Side chains at the interface of a minibinder for disulfide bond formation protein D

The target was disulfide bond formation protein D from Pseudomonadota: MNRRTFLTLGATTLGLLVGSNFSTALSPVGMASAETADIQDMVLGDADAPVTVIEYASFTCPHCATFHDNVMPKLKSEYIDTGKVKFVYREVYFDRPGLWAAMVARCGGDVRYFGISDMLFDKQREWIGDGEPGGIAQNLRKIGKSAGLTDADLDACFADGDKAQAMISHYEDVMKEYDITGTPSIVVNGTLHGNMSYEDLSEIIDAALTN

The starting design was a minibinder of 94 residues: SSEEAKTLFNELVMIFDLQVSMSPAIDDDEENELRKFLNDFANKVKDSGVLDDEGITAQDVKAIMKELAAKVKEKFPKLKDRVDLFNDFLNRVV

The site centered on target Trp100 and the nonpolar residues Leu99, Met103, Phe158 and Ile168. Around them lay Arg96, a helix beginning at Pro133 and Gly134, and the acidic Asp155, Asp162 and Glu172. The binder laid helix 1 across the center, with helices 2 and 4 on the flanks. All structures and binding effects described here came from computation rather than measurement.

The triple substitution L18V/M22I/R35M was predicted to strongly disfavor complex formation. In the starting design, binder Leu18, Met22 and Arg35 all lay against target Trp100. The mutant could not be placed reliably on the target, and no single substitution could be blamed. The starting design remained the current lead.

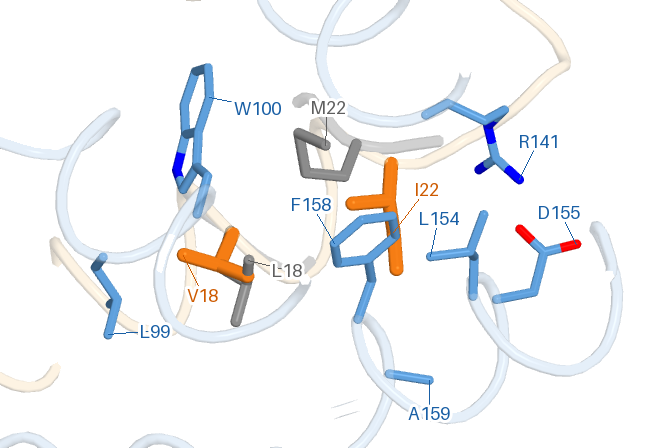
L18V and M22I are laid onto the earlier pose near target Trp100, Arg141 and Phe158, with old side chains in gray, new ones in orange and target residues in blue. Each close-up shows one of several predicted models, with close polar atoms joined by dashes; the text follows the consensus of the predictions, so the two can differ.

With F89V in place, the binder was predicted to underperform the current lead. Phe89, on binder helix 4, had covered target Gly161, Asp162 and Gln165, whereas valine reached only Gly161. Helix 1 picked up some packing, but binder Arg82 lost its salt bridge to target Asp155. Glycine leaves backbone exposed, and a broad ring probably covered that surface better than a short branch.

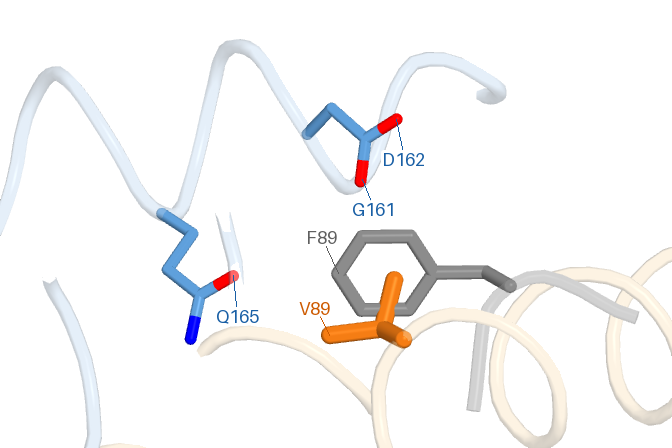
F89V is shown with target Gly161, Asp162 and Gln165.

Introducing F89E sharply lowered the binder's predicted affinity. The glutamate held no stable contact with the target, and the binder adopted a different pose. Besides removing the ring, this substitution would have put negative charge near target Asp162 in the original pose, which may explain why it cost more than valine.

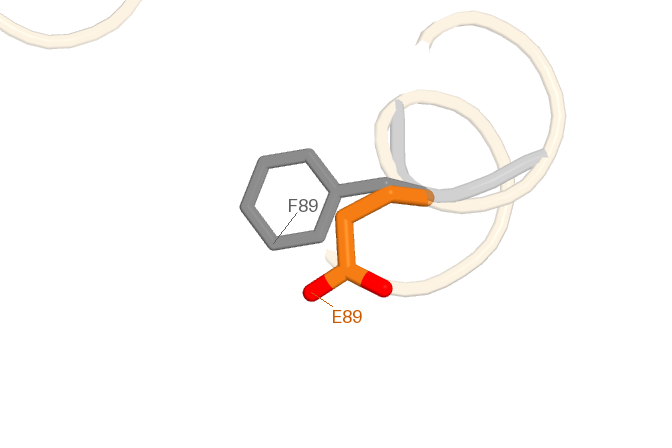
F89E is shown with the old binder laid onto the new pose and no target residue near enough to draw.

For L18Y, computed binding was far lower. Leu18, on binder helix 1, had rested against target Trp100, and the tyrosine mutant found no dependable pose. A longer, rigid side chain with a polar tip was probably hard to accommodate in this nonpolar space.

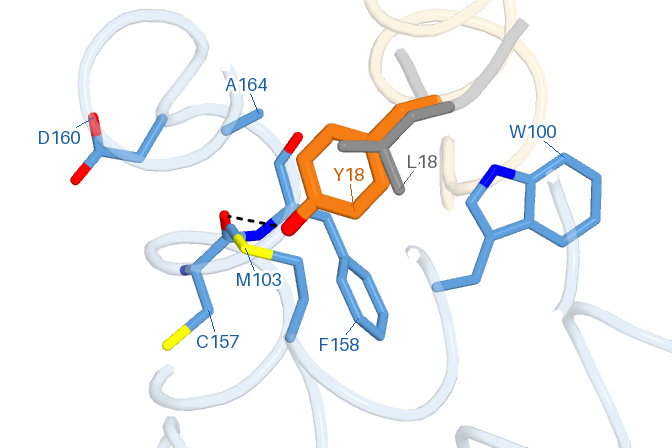
L18Y is shown with target Trp100, Met103, Phe158 and Ala164.

The model indicated that R35D greatly strengthened the interface. Arg35, on binder helix 2, had leaned on target Trp100 and Pro133. Aspartate kept the Pro133 contact and formed a salt bridge with target Arg96. As the pose shifted, binder Asp17 gained packing and a hydrogen bond with target Trp100, and binder Ile15 reached target Ala164. Reversing the charge near Arg96 probably supplied attraction, while the shorter side chain may have let helix 1 settle. This mutant became the current lead.

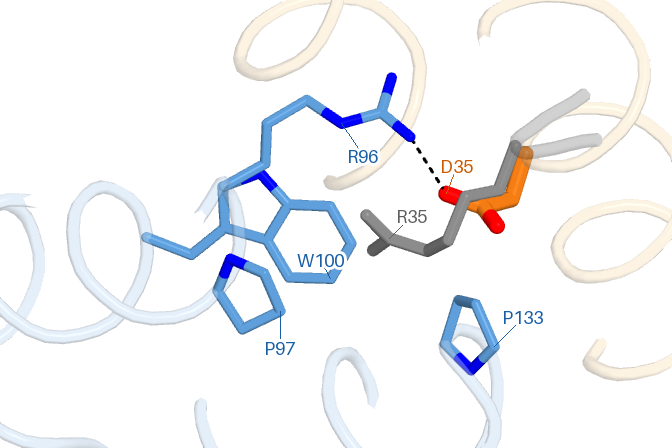
R35D is shown with target Arg96, Trp100 and Pro133.

The predicted binding outlook for M22V was strongly negative. Met22, on binder helix 1, had touched target Trp100, Ala137 and Phe158, and its backbone had hydrogen-bonded to target Arg141. Valine kept only Trp100 and Phe158. The binder also shifted, losing the Asp17 hydrogen bond and Ser21 packing at target Trp100, along with the Ile15 contact at target Ala164. Valine was probably too short to substitute without unseating its neighbors.

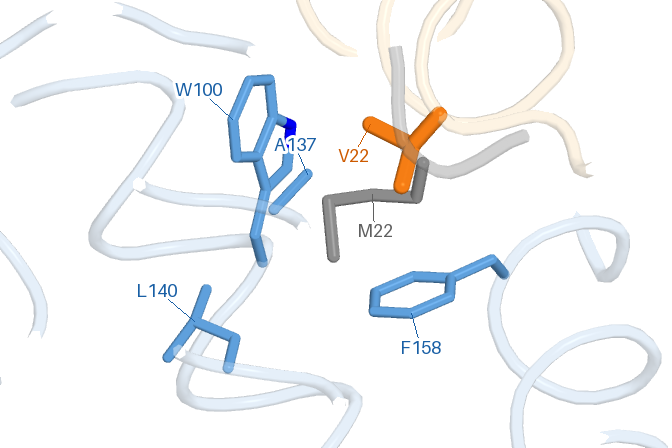
M22V is shown with target Trp100, Ala137 and Phe158.

L18M was expected to leave complex formation essentially unaffected. Methionine retained the leucine's contacts with target Trp100, Met103 and Phe158 and added Ala164. Elsewhere, binder Glu11 gained a hydrogen bond to target Ser169, while binder Met14 lost contact with target Ile168. A flexible nonpolar chain apparently fitted where tyrosine had not, but the current lead kept leucine.

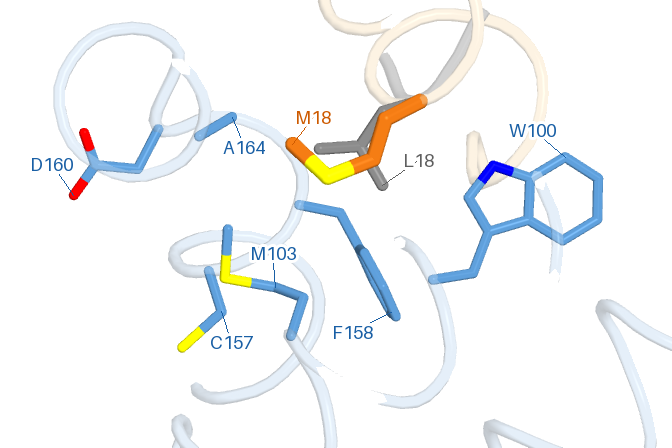
L18M is shown with target Trp100, Met103, Phe158 and Ala164.

With R92N in place, the modelled binder underperformed the current lead. Arg92, on binder helix 4, had formed a salt bridge with target Asp162. The shorter, neutral asparagine made no lasting target contact, so the lost charge pair was the likely cause.

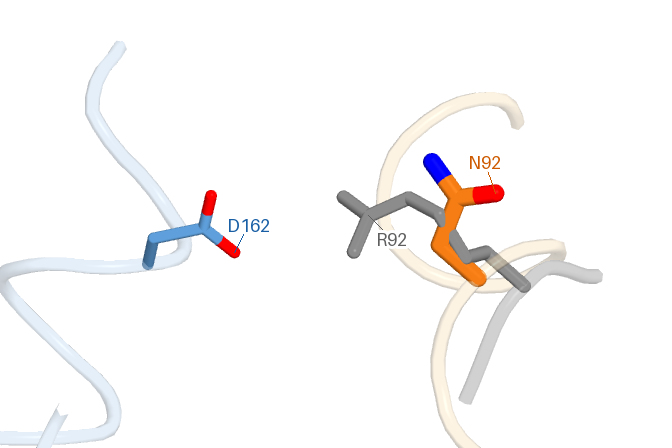
R92N is shown with target Asp162.

Introducing D28G raised the binder's predicted affinity. Asp28, on binder helix 2, had sat against target Gly134, whereas glycine only grazed Gly134 and Gln138. The pose shifted, and binder Arg82 lost its salt bridge to target Asp155, so the contacts did not explain the gain. Possibly a carboxylate was costly to strip of water so close to the target backbone. This mutant became the current lead, carrying D28G/R35D.

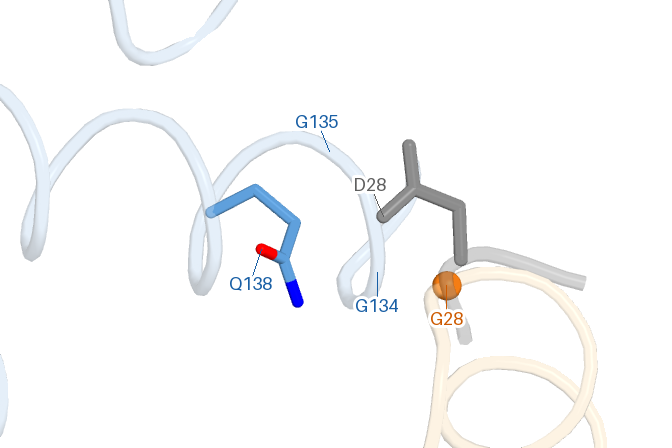
D28G is shown with target Gly134, Gly135 and Gln138.

For T57K, computed binding held about steady. Position 57 lay in a binder loop, where neither threonine nor lysine consistently touched the target. The added charge apparently had no partner, and it was not kept.

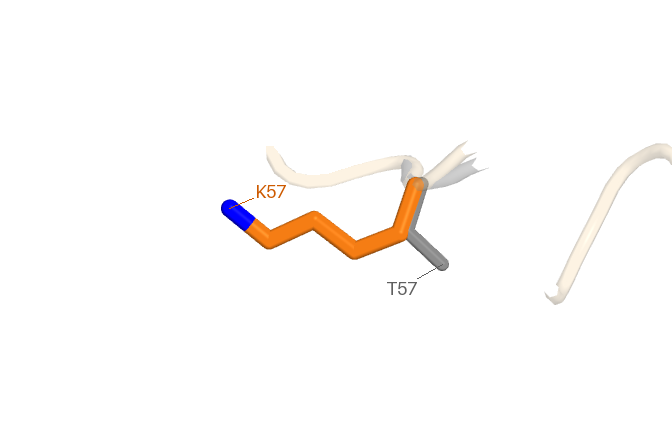
T57K is shown with the old binder laid onto the new pose and no target residue within drawing range.

According to the model, L38A/K44M/A63G greatly weakened the interface. Binder Leu38 had only brushed target Arg96, and binder Lys44 and Ala63 had no regular target contact, nor did any of the replacements. Direct contacts therefore explained little. Trimming a leucine from helix 2 and putting glycine into helix 3 may have loosened the binder's own fold.

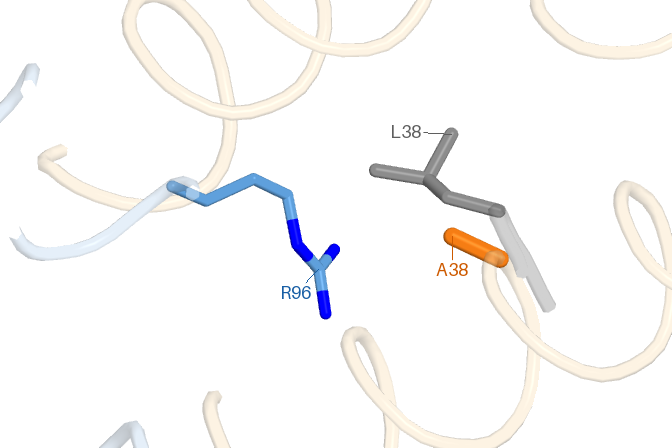
L38A is shown with target Arg96.

The predicted binding outlook for A5V/E11R/Q19F was roughly neutral. On binder helix 1, Arg11 turned a like-charge approach to target Glu172 into a salt bridge. Phe19 lay against target Ala159 and Gly161 but gave up the glutamine's hydrogen bond to the Ala159 backbone, and Val5 had no stable target contact. Gains and losses may have cancelled, and the current lead stood.

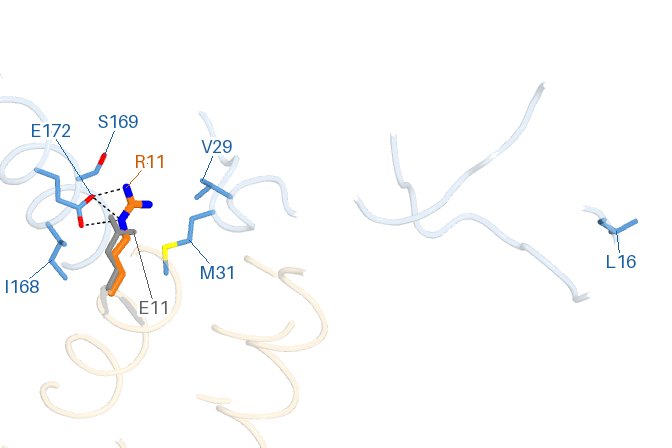
E11R is shown with target Ile168, Ser169 and Glu172.

V13F was predicted to leave complex formation about the same. Val13, on binder helix 1, had made no consistent target contact, and phenylalanine merely skimmed target Arg96. New contacts from binder Glu11 to target Ser169 and from binder Asn32 to target Glu132 brought no clear advantage, so the current lead was unchanged.

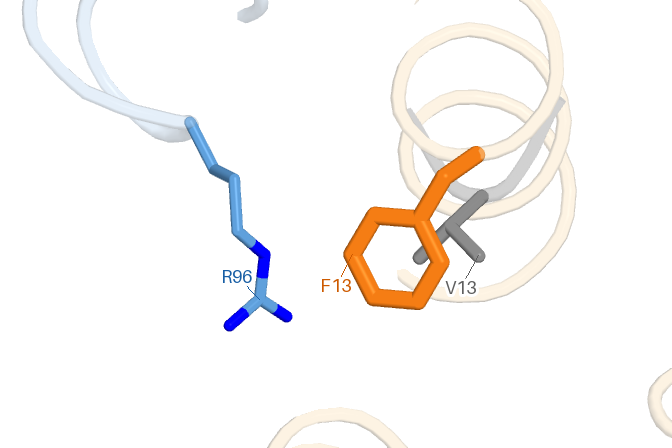
V13F is shown with target Arg96.

With L18P/M22L/V94L in place, the binder was predicted to fall far short of the current lead. Binder Leu18 and Met22 had both engaged target Trp100 and Phe158, while the terminal Val94 had no steady partner. The mutant had no trustworthy pose. Proline, which lacks the amide hydrogen a helix relies on, was a plausible culprit, although it was not tested alone.

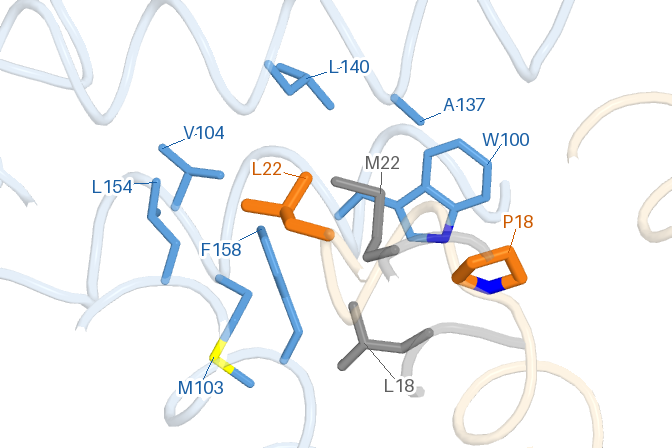
L18P and M22L are laid onto the earlier pose near target Trp100, Met103, Ala137 and Phe158.

Introducing I15Q greatly lowered the expected affinity. Ile15, on binder helix 1, had nestled against target Ala164, Gln165 and Ile168, and with glutamine the binder's placement became uncertain. A polar amide probably suited this largely nonpolar helix face poorly, since burying it sacrifices hydrogen bonds to water.

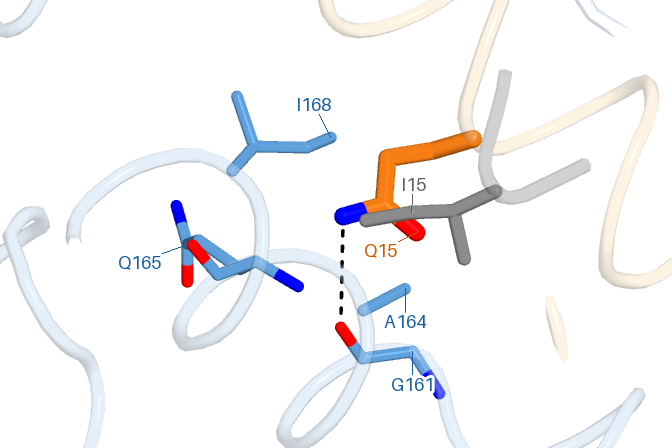
I15Q is shown with target Ala164, Gln165 and Ile168.

For L12Y/R92F/V93A, modelled binding was much lower. Binder Leu12 had made no stable target contact, binder Val93 had lightly touched target Gln165, and binder Arg92 had paired with target Asp162. No reliable pose emerged for the mutant. Losing the arginine probably contributed, as R92N suggested, but the other substitutions may also have disturbed the binder's internal packing.

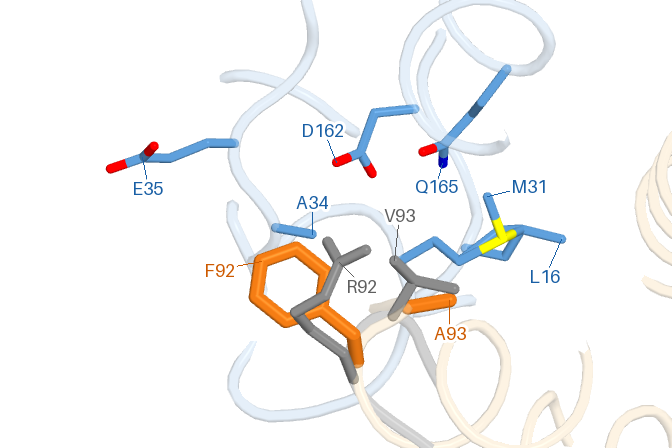
R92F and V93A are laid onto the earlier pose near target Asp162 and Gln165.

The model indicated that V13F/G28S/E31V strengthened the interface. On binder helix 2, Ser28 rested on target Gly134, which glycine had only grazed, and Val31 took over the glutamate's contacts with target Pro133 and Gly134. Binder Phe13 again skimmed target Arg96. In the shifted pose, binder Arg82 met target Ala159, and binder Glu11 no longer lay close to target Glu172. Because V13F alone had been neutral, small uncharged side chains on helix 2 were the likelier source of the gain, though their effects were not separated. All three substitutions entered the current lead.

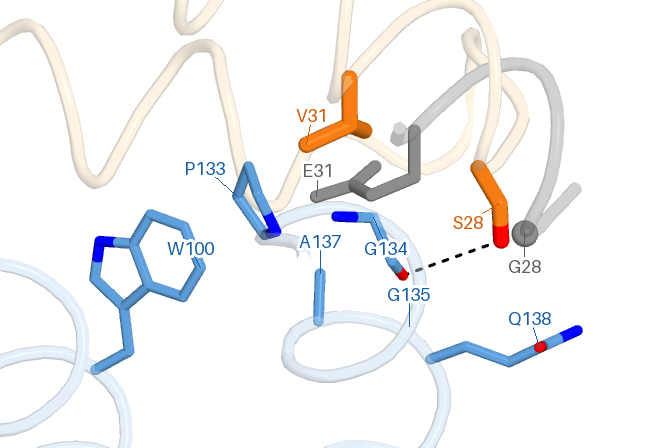
G28S and E31V are shown with target Pro133, Gly134 and Gly135.

The predicted binding outlook for S1V/E11D/E67A was about neutral. Binder Asp11 still touched target Ile168, but it lacked the glutamate's hydrogen bond to target Ser169 and sat near the like charge of target Glu172. Binder positions 1 and 67 had no regular target contact before or after. Together with the earlier Arg11 mutant, this suggested that position 11 tolerated either charge. These substitutions were not carried forward.

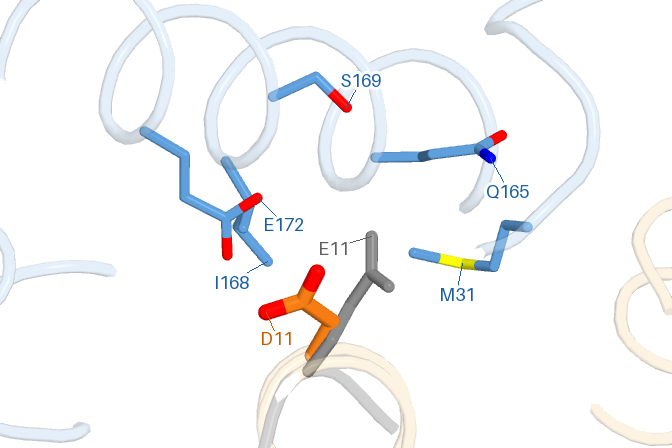
E11D is shown with target Ile168, Ser169 and Glu172.

The best design overall carried V13F/D28S/E31V/R35D relative to the start, ranked far above it in predicted binding and had a confidently modelled interface. Its sequence was: SSEEAKTLFNELFMIFDLQVSMSPAIDSDEVNELDKFLNDFANKVKDSGVLDDEGITAQDVKAIMKELAAKVKEKFPKLKDRVDLFNDFLNRVV

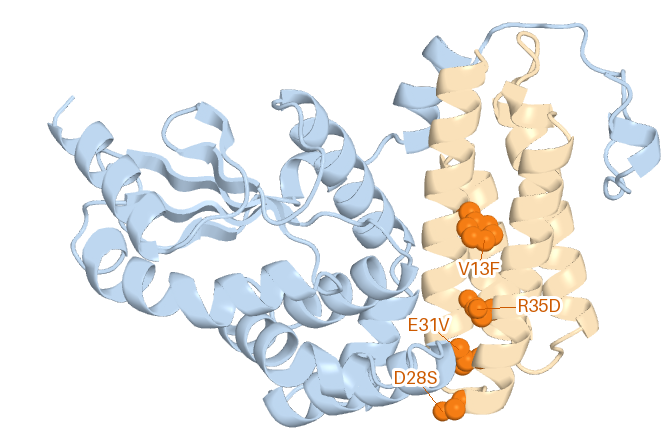
The whole final complex is shown with the target in pale blue, the binder in pale orange and the side chains of V13F/D28S/E31V/R35D as orange spheres.

Taken together, the predictions favored a nonpolar ridge on binder helix 1: isoleucine at 15 against target Ala164 and Ile168, leucine or methionine at 18 against target Trp100, Met103 and Phe158, and a long methionine at 22 reaching target Ala137. On helix 2 they favored aspartate at 35, joining binder Asp17 in pairing with target Arg96, and small uncharged residues at 28 and, less certainly, 31, beside target Pro133 and Gly134. On helix 4 they favored phenylalanine at 89 over target Gly161 and arginine at 92 opposite target Asp162.

The predictions argued against a binder with a polar amide at 15, a bulky tyrosine at 18, a short branch at 22, a small or acidic residue at 89, or no positive charge at 92. More tentatively, since the evidence came from combined substitutions, they also disfavored changes likely to disrupt the helices that held these side chains in place.